# Editing an Antibody Fv Against ENG44_02970, Step by Step

The target is the UPF0235 protein ENG44_02970 from Desulfurococcales.

Target sequence: MYSVCSYFYIILQHQFLWVQIMTEEYEEVLYKYITEGENYVDITIYVKPESNETRLVVESGELVFYTREPAEKGRANASLVHFLSKVLGLPISKIDIVHGVRSRVKRIRIYDAKLDQVLPKIAKAIAGQE

Starting template, an antibody Fv with a heavy chain (HC) and a light chain (LC), each numbered sequentially from its first residue: VH: QVQLTESGPGLVAPSQSLSITCTVSGFSLTMVYMHWVRQPPGKGLEWLVVIKRNGATGYNSALKSRLSISKDNSKSQVFLKMNSLQTDDTAMYYCARSLSMAYWGQGTTLTVSS VL: DIELTQSPATLSVTPGDSVSLSCRASQSIKVALHWYQQKSHESPRLLIKYTTKRMSGIPSRFSGSGSGTDFTLSINSVETEDFGMYFCQQNDEEPFTFGGGTKLEIK

A model of the two together, with the target as the first chain:
Amino acid sequence: MYSVCSYFYIILQHQFLWVQIMTEEYEEVLYKYITEGENYVDITIYVKPESNETRLVVESGELVFYTREPAEKGRANASLVHFLSKVLGLPISKIDIVHGVRSRVKRIRIYDAKLDQVLPKIAKAIAGQE
Amino acid sequence: QVQLTESGPGLVAPSQSLSITCTVSGFSLTMVYMHWVRQPPGKGLEWLVVIKRNGATGYNSALKSRLSISKDNSKSQVFLKMNSLQTDDTAMYYCARSLSMAYWGQGTTLTVSS
Amino acid sequence: DIELTQSPATLSVTPGDSVSLSCRASQSIKVALHWYQQKSHESPRLLIKYTTKRMSGIPSRFSGSGSGTDFTLSINSVETEDFGMYFCQQNDEEPFTFGGGTKLEIK
């Protein structure tokens, strides 16, 4: 019987490869929702408030952000901005909702950012939740 | 460690059907898009078909009535079937992985001749 | 179906020259344009995806540019290993069509 440590090493290697492959696959899909401007990156996101958890997924042809927070008083918006700040490693001052503040479909602008910086981090966040 | 290997009959008579298999390793077919692409001798690349992570498919418009694609996730195999073969279906047939086709097999030659 | 038109069909150059290969789409494909190299008797190799993203292991003398309908693959200071066929391909909408190719050959 092989040691338990050897099996854990093999399992960790498979999980690492799985996340890497899924990140690459999600990057390809995300080009539909994430676009680059002159000195910013825009992300188009559909927000679903009052959910059982907070997560970012691709479903039904949209990039969807689920949040536990309600829509009222900008709480869902704040949840989205905080989530993106954490995923991207950027201060909230660099993240703005430039369209759709009162709508479920929002355009988020990440200032002073490049597609090559934003896209892999979003893809990894989605892949890591699976 | 990612590997894609096509296998097929090599030589087929006109009017018969083609069945080609792509066997993969190093990843699960549930994670990726898989494509078939062909290249007639001395000519360009022609995209044929995609099978997506969830099994949904998309086909070359001109060949749609003659093509089908399927996969067996547990066997790590993708299958291409083409009916009513003619001599101009003679080509190298490749399978490829990912939406932008970053990984390719080495291809398998199909010759359609009487 | 989206048609991709590559030009020129053949490009004859001396090693050390810098060249540009053109791919034009019949409608906007945004940035969903990919470049492949194919040498004799080999499978195609993805060089650049989504217009500008150079794949790992591809020399920096290769670069891509463009958007919408007009795209360019640039090779700065062609090396002898670069001769072969170059294809563009789009995946903005199915069918995921290829261009007709450009042959890069030694002068």
């Amino acid at each position: 019987m092989y040691s338990v440590c050897s099996y854990f090493y093999i399992i960790l290697q498979h999980q690492f490869l799985w996340v890497q492959i899924m990140t690459e696959e999600y990057e390809e899909v995300l080009y539909k929702y994430i676009t680059e401007g002159e000195n910013y990156v825009d992300i188009t996101i559909y927000v679903k408030p009052e959910s059982n958890e907070t997560r970012l997924v691709v479903e039904s042809g949209e990039l969807v952000f689920y949040t536990r927070e309600p829509a009222e008083k900008g709480r869902a918006n704040a949840s989205l901005v905080h989530f993106l700040s954490k995923v991207l490693g950027l201060p909230i001052s660099k993240i703005d909702i430039v369209h759709g503040v009162r709508s479920r479909v929002k355009r988020i602008r990440i200032y002073d950012a490049k597609l090559d910086q934003v896209l892999p981090k979003i893809a990894k966040a989605i892949a890591g939740q699976e | 460690q990612v590997q894609l290997t096509e296998s097929g009959p090599g030589l087929v008579a006109p009017s018969q059907s083609l069945s080609i298999t792509c066997t993969v390793s190093g990843f699960s077919l549930t994670m990726v898009y898989m494509h078939w692409v062909r290249q007639p001798p001395g000519k360009g690349l022609e995209w044929l078909v995609v099978i997506k992570r969830n099994g949904a498919t998309g086909y070359n418009s001109a060949l749609k009535s003659r093509l089908s694609i399927s996969k067996d996730n547990s066997k790590s195999q993708v299958f291409l079937k083409m009916n009513s073969l003619q001599t101009d279906d003679t080509a190298m047939y490749y399978c490829a992985r990912s939406l932008s086709m970053a990984y390719w097999g080495q291809g398998t030659t199909l010759t359609v001749s009487s | 179906d989206i048609e991709l038109t590559q030009s020129p069909a053949t490009l004859s150059v001396t090693p050390g020259d810098s060249v540009s290969l053109s791919c034009r789409a019949s409608q906007s494909i945004k940035v969903a344009l990919h470049w492949y190299q194919q040498k004799s008797h080999e499978s195609p190799r993805l060089l650049i995806k989504y217009t500008t993203k150079r794949m790992s292991g591809i020399p920096s003398r290769f670069s891509g540019s463009g958007s919408g309908t007009d795209f360019t693959l640039s090779i700065n200071s062609v090396e002898t290993e670069d001769f072969g066929m170059y294809f563009c391909q789009q995946n903005d909408e199915e069918p995921f069509t290829f261009g007709g190719g450009t042959k890069l050959e030694i002068k």

Every structure and every effect on binding below is computed, judged by how a prediction model rates the modelled interface; nothing has been measured.

## HC Met31Phe/Ser100Arg

Problem: If we swap in the HC Met31Phe/Ser100Arg variant, with one edit in CDR-H1 and one in CDR-H3, does the binder hold onto the target any differently?

Solution: Yes, it is predicted to lose hold, by a wide margin, so the template stays as it is. In the template, HC Met31 rests against the target's Trp18, Ile21 and Met22, while HC Ser100 hydrogen-bonds to the target's Glu28 through both backbone and side chain. With both edits in, the model no longer settles on a clear placement for either residue. Perhaps the much larger, charged arginine cannot stand in for the small serine, but the pair was tried together, so the blame can't be divided.

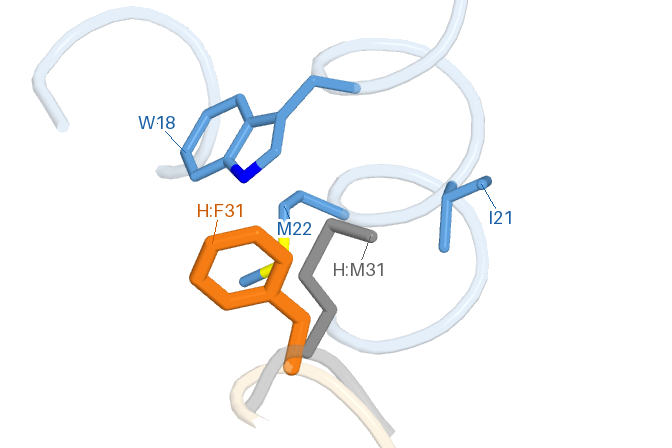
Close-up of HC Met31Phe laid onto the earlier design's pose, with the old side chain in gray, the new one in orange and the target's Trp18, Ile21 and Met22 in blue. These views use one predicted model apiece and draw its polar contacts as dashes; the text counts only contacts that most of the models share.

## HC Arg53Ser/Arg97Pro

Problem: What's the verdict on HC Arg53Ser/Arg97Pro, which replaces an arginine in CDR-H2 and another in CDR-H3?

Solution: Unfavourable, with far weaker predicted binding. The template keeps both arginines. HC Arg53 forms a salt bridge with the target's Glu130, and HC Arg97 lies loosely near the target's Glu24 and Glu25. Neither replacement gets a reliable position in the model. Serine and proline carry no charge, so a likely reason is that the binder gives up positive charge facing an acidic part of the target. Which loss matters more is left open.

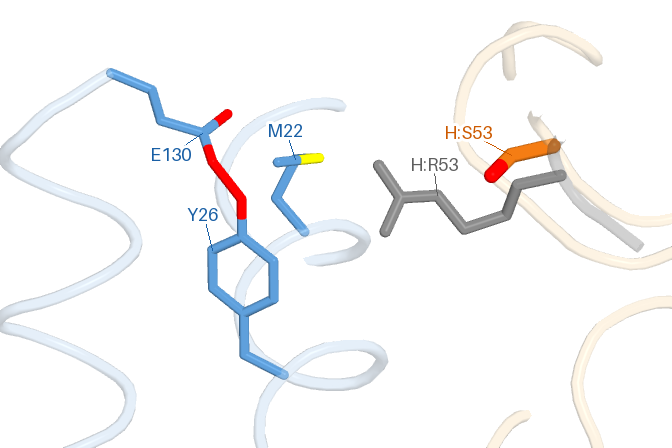
Close-up of HC Arg53Ser with the target's Met22, Tyr26 and Glu130.

## HC Gly26Tyr/Leu99Arg

Problem: Is HC Gly26Tyr/Leu99Arg, at the start of CDR-H1 and in CDR-H3, likely to make the binder stickier toward the target?

Solution: No, likely far less sticky, and the template is unchanged. HC Gly26 only grazes the target's Ile21, whereas HC Leu99 lies against the target's Glu28. After the edits, the model is unsure where both residues go. One edit puts a bulky ring where there was no side chain, and the other trades a greasy side chain for a charged one. Either could plausibly disturb the fit, and this step doesn't separate them.

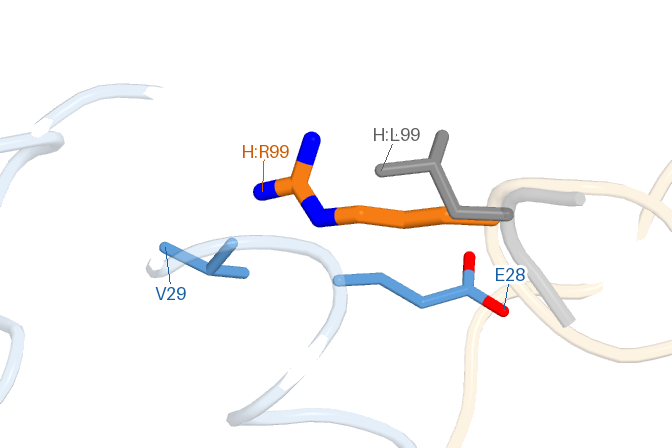
Close-up of HC Leu99Arg with the target's Glu28 and Val29.

## HC Leu99Asn/LC Tyr50Arg

Problem: I'd welcome your opinion on whether HC Leu99Asn/LC Tyr50Arg, one edit in CDR-H3 and one in CDR-L2, pushes the affinity of the binder up or down.

Solution: Down, and steeply, according to the predictions. Neither edit is kept. LC Tyr50 is a busy residue in the template: its side chain hydrogen-bonds to Glu28 of the target, including that residue's backbone, and it also lies against Glu28 and Tyr31. HC Leu99 covers Glu28 from the other chain. The modelled variant shows no dependable contacts at either position. Asparagine is polar where leucine is greasy, and arginine lacks tyrosine's aromatic ring, so both swaps may cost packing around Glu28.

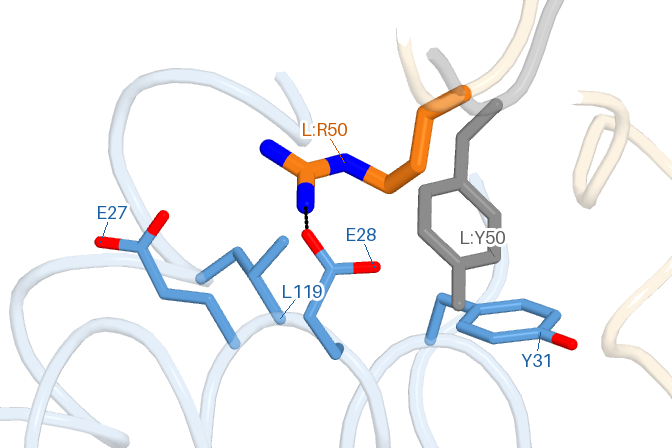
Close-up of LC Tyr50Arg with the target's Glu27, Glu28, Tyr31 and Leu119.

## LC Lys53His/Asn91Tyr

Problem: If we swap in the LC Lys53His/Asn91Tyr variant, with edits in CDR-L2 and CDR-L3, does the binder hold onto the target any differently?

Solution: Yes, it loses hold badly in the predictions, and the template stands. The old contacts give little warning of this. LC Lys53 is only loosely near the target's Tyr31 and Asp116, and LC Asn91 has no lasting contact at all. The new residues are not placed with any certainty. Tyrosine is much bulkier than asparagine, so crowding is possible, but the contacts don't establish it.

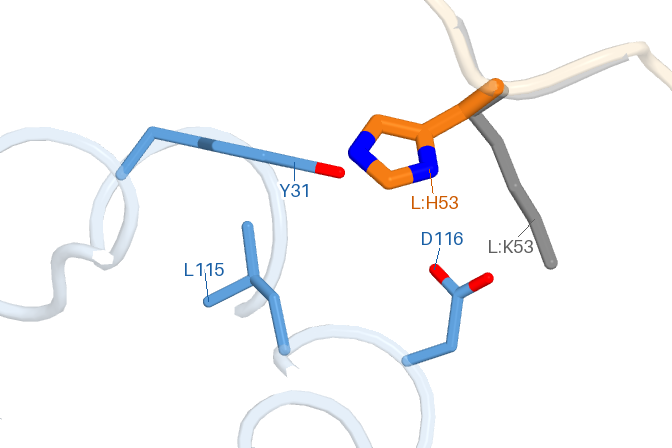
Close-up of LC Lys53His laid onto the earlier design's pose, with the target's Tyr31, Leu115 and Asp116.

## LC Val31Ile

Problem: What's the verdict on LC Val31Ile, a single edit in CDR-L1?

Solution: Neutral. Predicted binding is about unchanged, and the template keeps its valine. LC Val31 has no lasting contact with the target, and isoleucine gains only a faint brush with the target's Tyr31. The two side chains are both greasy and differ little in size, which fits the flat result.

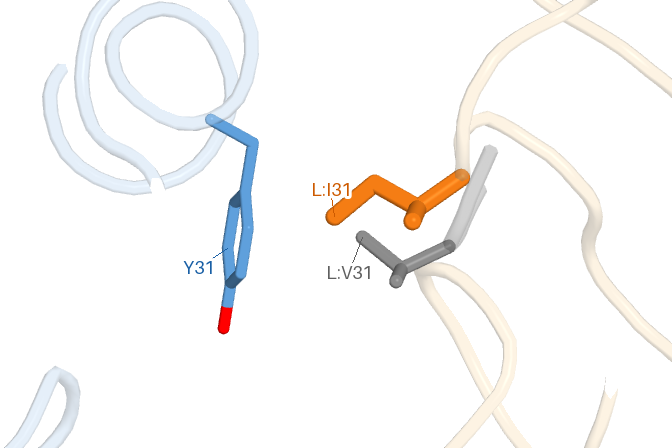
Close-up of LC Val31Ile with the target's Tyr31.

## HC Tyr103Glu/LC Tyr50Phe

Problem: Is HC Tyr103Glu/LC Tyr50Phe, which replaces one tyrosine in CDR-H3 and one in CDR-L2, likely to make the binder stickier toward the target?

Solution: No, likely far less sticky, so both tyrosines remain in the template. HC Tyr103 sits loosely by the target's Glu24, and LC Tyr50 has the hydrogen bonds and packing at Glu28 and Tyr31 already described. Once edited, neither position is modelled with confidence. Phenylalanine keeps the ring but drops the hydroxyl, and glutamate brings negative charge close to a negative residue. Both are plausible costs, and they can't be told apart here.

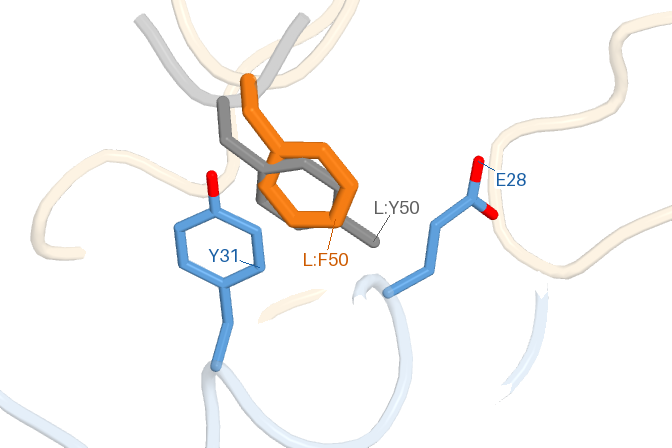
Close-up of LC Tyr50Phe with the target's Glu28 and Tyr31.

## LC Thr52Lys

Problem: I'd welcome your opinion on whether LC Thr52Lys, a single edit in CDR-L2, pushes the affinity of the binder up or down.

Solution: Up, by the model's estimate, and LC Lys52 joins the template. LC Thr52 makes no lasting contact with the target. Lysine in its place forms a salt bridge with the target's Glu36, which lies in a strand. Because this edit stands alone, the predicted gain belongs to it, and the new pairing of opposite charges is the likely reason.

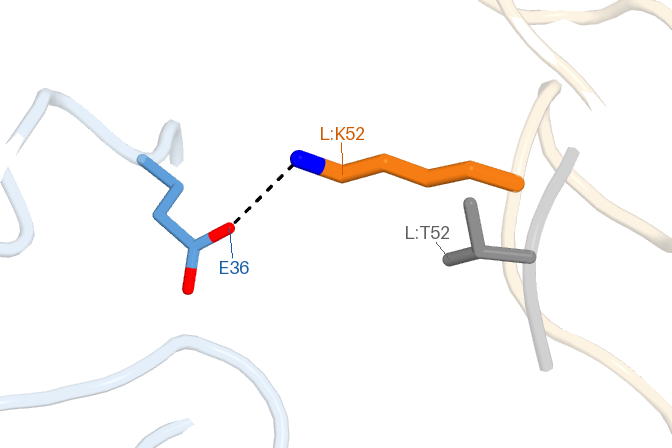
Close-up of LC Thr52Lys with the target's Glu36.

## HC Thr30Arg/Tyr103Val

Problem: If we swap in the HC Thr30Arg/Tyr103Val variant, with edits in CDR-H1 and CDR-H3, does the binder hold onto the target any differently?

Solution: Yes, it is predicted to hold on far less well, and the template does not change. The contacts don't explain why. Position 30 lies loosely near the target's Trp18 before and after, and position 103 has no lasting contact in either model. HC Arg53 even picks up packing against the target's Tyr26. A new contact, then, doesn't guarantee a better prediction.

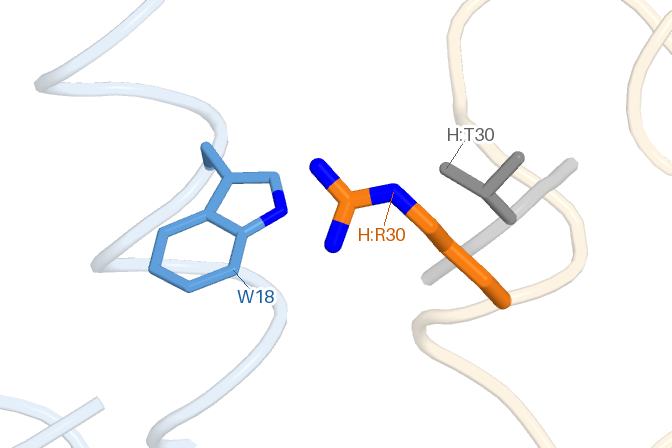
Close-up of HC Thr30Arg with the target's Trp18.

## LC Lys49Tyr

Problem: What's the verdict on LC Lys49Tyr, a single edit in the framework right beside CDR-L2?

Solution: Unfavourable, with far weaker predicted binding. The template retains its lysine. LC Lys49 forms a salt bridge with the target's Glu28, and the tyrosine that replaces it has no trustworthy position in the model. With only one edit, the drop can be pinned on this position. The probable reason is charge: tyrosine is neutral and can't form that salt bridge.

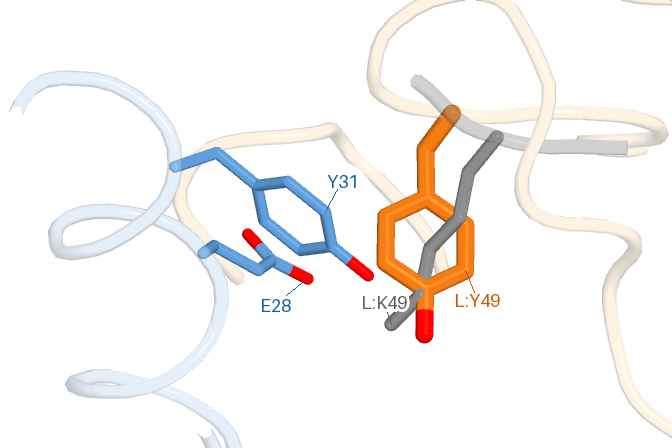
Close-up of LC Lys49Tyr with the target's Glu28 and Tyr31.

## HC Gly26Ala

Problem: Is HC Gly26Ala, a single edit at the start of CDR-H1, likely to make the binder stickier toward the target?

Solution: No, likely about unchanged, and glycine stays in the template. Both residues lie only loosely near the target's Leu17 and Ile21. Alanine adds just one methyl group, so there is little reason to expect a shift.

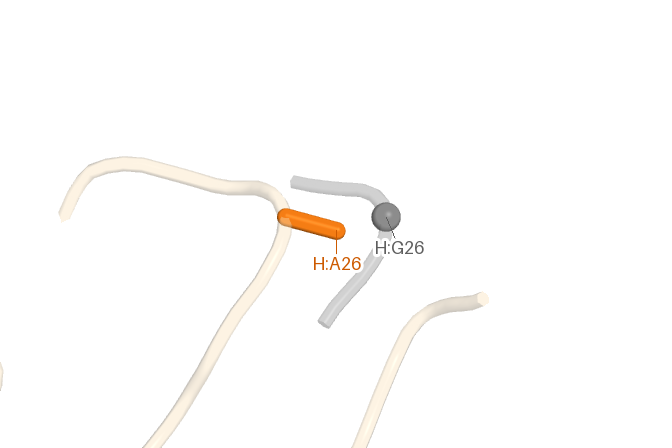
Close-up of HC Gly26Ala, where no target residue is close enough to be drawn.

## HC Met31Ile/Lys52Glu

Problem: I'd welcome your opinion on whether HC Met31Ile/Lys52Glu, one edit in CDR-H1 and one in CDR-H2, pushes the affinity of the binder up or down.

Solution: Up, the predictions say, and both edits enter the template. HC Ile31 covers the same three target residues as methionine did: Trp18, Ile21 and Met22. It is still a greasy side chain on a greasy patch. HC position 52 has no lasting contact with either residue. Nearby, HC Arg53 now lies against the target's Tyr26, which may help. The gain belongs to the pair, since neither edit was tried alone.

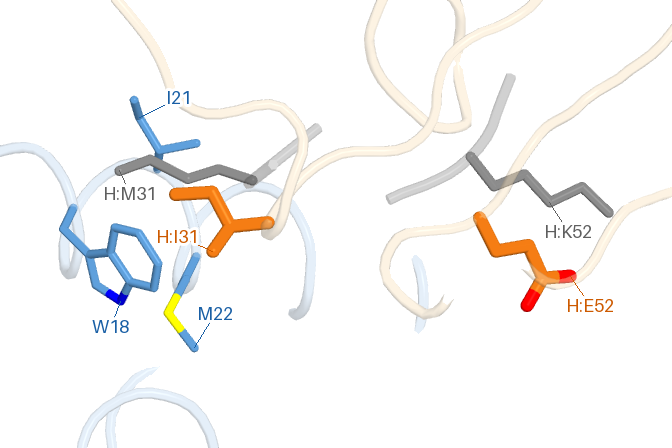
Close-up of HC Met31Ile/Lys52Glu with the target's Trp18, Ile21 and Met22.

## HC Arg53Lys

Problem: If we swap in the HC Arg53Lys variant, a single edit in CDR-H2, does the binder hold onto the target any differently?

Solution: Not really; the prediction is about the same, and the template keeps arginine. HC Arg53 packs against the target's Tyr26, while lysine hydrogen-bonds to that same tyrosine. Both side chains are long and positively charged, which probably makes them interchangeable here.

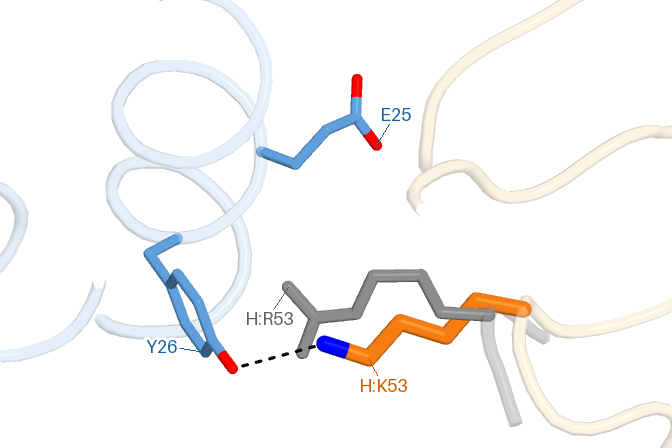
Close-up of HC Arg53Lys with the target's Glu25 and Tyr26.

## HC Tyr103Lys/LC Tyr50Arg

Problem: What's the verdict on HC Tyr103Lys/LC Tyr50Arg, which replaces the CDR-H3 and CDR-L2 tyrosines with positively charged residues?

Solution: Unfavourable, with far weaker predicted binding, so the template holds on to both tyrosines. LC Arg50 does gain a salt bridge with the target's Glu28 and still touches Tyr31. Elsewhere, HC Tyr103's loose approach to Glu24 disappears, HC Leu99 leaves the target's Val29, and HC Ser100 loses its backbone hydrogen bond to Glu28. HC Leu99 gains a backbone hydrogen bond to Glu25. Perhaps the new charge pairing doesn't make up for the contacts lost in CDR-H3.

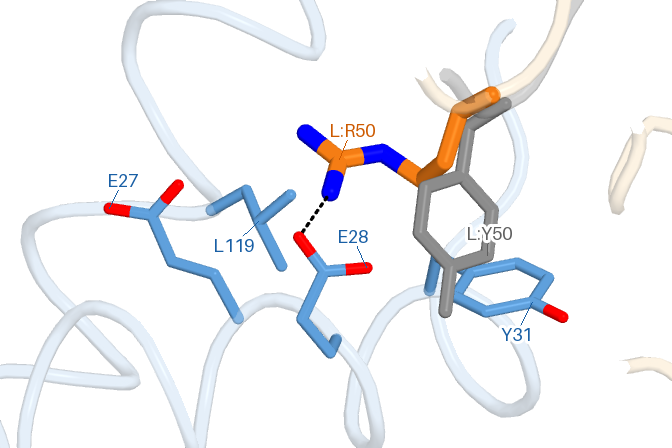
Close-up of LC Tyr50Arg with the target's Glu27, Glu28, Tyr31 and Leu119.

## HC Ser28Pro/Ser98Asn

Problem: Is HC Ser28Pro/Ser98Asn, one edit in CDR-H1 and one in CDR-H3, likely to make the binder stickier toward the target?

Solution: Yes, likely stickier, and both edits go into the template. HC Pro28 stays against the target's Trp18, as serine did. HC Ser98 hydrogen-bonds to the target's Glu25; HC Asn98 hydrogen-bonds to Glu24 instead and packs on Glu25. Around them, HC Gly26 gains a backbone hydrogen bond to Trp18, HC Phe27 reaches Ile21 and HC Tyr33 reaches Glu25. Asparagine's longer polar side chain may help, but the credit is shared.

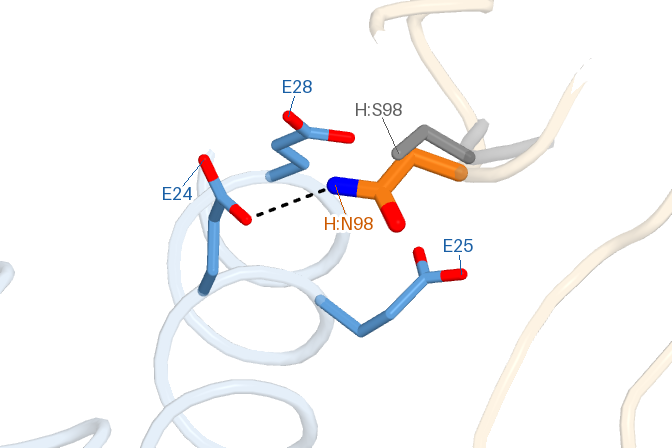
Close-up of HC Ser98Asn with the target's Glu24, Glu25 and Glu28.

## The Final Design

The last template is the best design overall, and it is predicted to bind far better than the starting one. It carries LC Thr52Lys and HC Met31Ile/Lys52Glu/Ser28Pro/Ser98Asn.

Final sequence: VH: QVQLTESGPGLVAPSQSLSITCTVSGFPLTIVYMHWVRQPPGKGLEWLVVIERNGATGYNSALKSRLSISKDNSKSQVFLKMNSLQTDDTAMYYCARNLSMAYWGQGTTLTVSS VL: DIELTQSPATLSVTPGDSVSLSCRASQSIKVALHWYQQKSHESPRLLIKYTKKRMSGIPSRFSGSGSGTDFTLSINSVETEDFGMYFCQQNDEEPFTFGGGTKLEIK

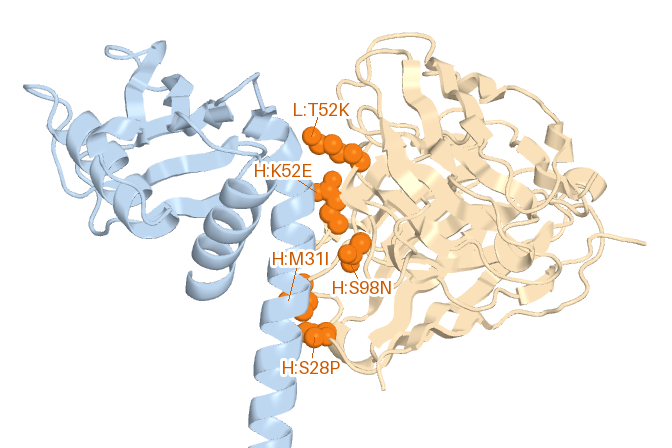
The whole final complex, with the target in pale blue, the binder in pale orange and the side chains that differ from the start as orange spheres.

## What This Target Wants From a Binder

The predictions favor positive charge facing the target's glutamates. The clearest cases are LC Lys49, near Glu24 and Glu28, and LC Lys52, which meets Glu36; each was tested by a single edit. At HC position 53, near Tyr26 and Glu130, arginine and lysine do equally well. HC Arg97 pairs with Glu24 in the final model, though its own contribution was never isolated.

They also favor a greasy side chain at HC position 31, against Trp18, Ile21 and Met22. Isoleucine belongs to a favourable pair and phenylalanine to a poor one, so the best shape remains uncertain. HC Leu99 is best left greasy: arginine and asparagine both appear in poor pairs.

Keep LC Tyr50, which combines a ring with hydrogen bonding at Glu28. Arginine and phenylalanine there both came with large predicted losses, always alongside another edit. HC Tyr103 calls for the same caution. Small or modest polar residues suit HC positions 98 and 100, which hydrogen-bond to the helix glutamates.

Avoid removing positive charge from LC position 49, and be wary of bulk at HC position 26, where alanine is tolerated but tyrosine was part of a poor pair. Nor is extra positive charge a cure-all: at LC position 50 it made a salt bridge, yet the variant carrying it was still predicted to bind far less well.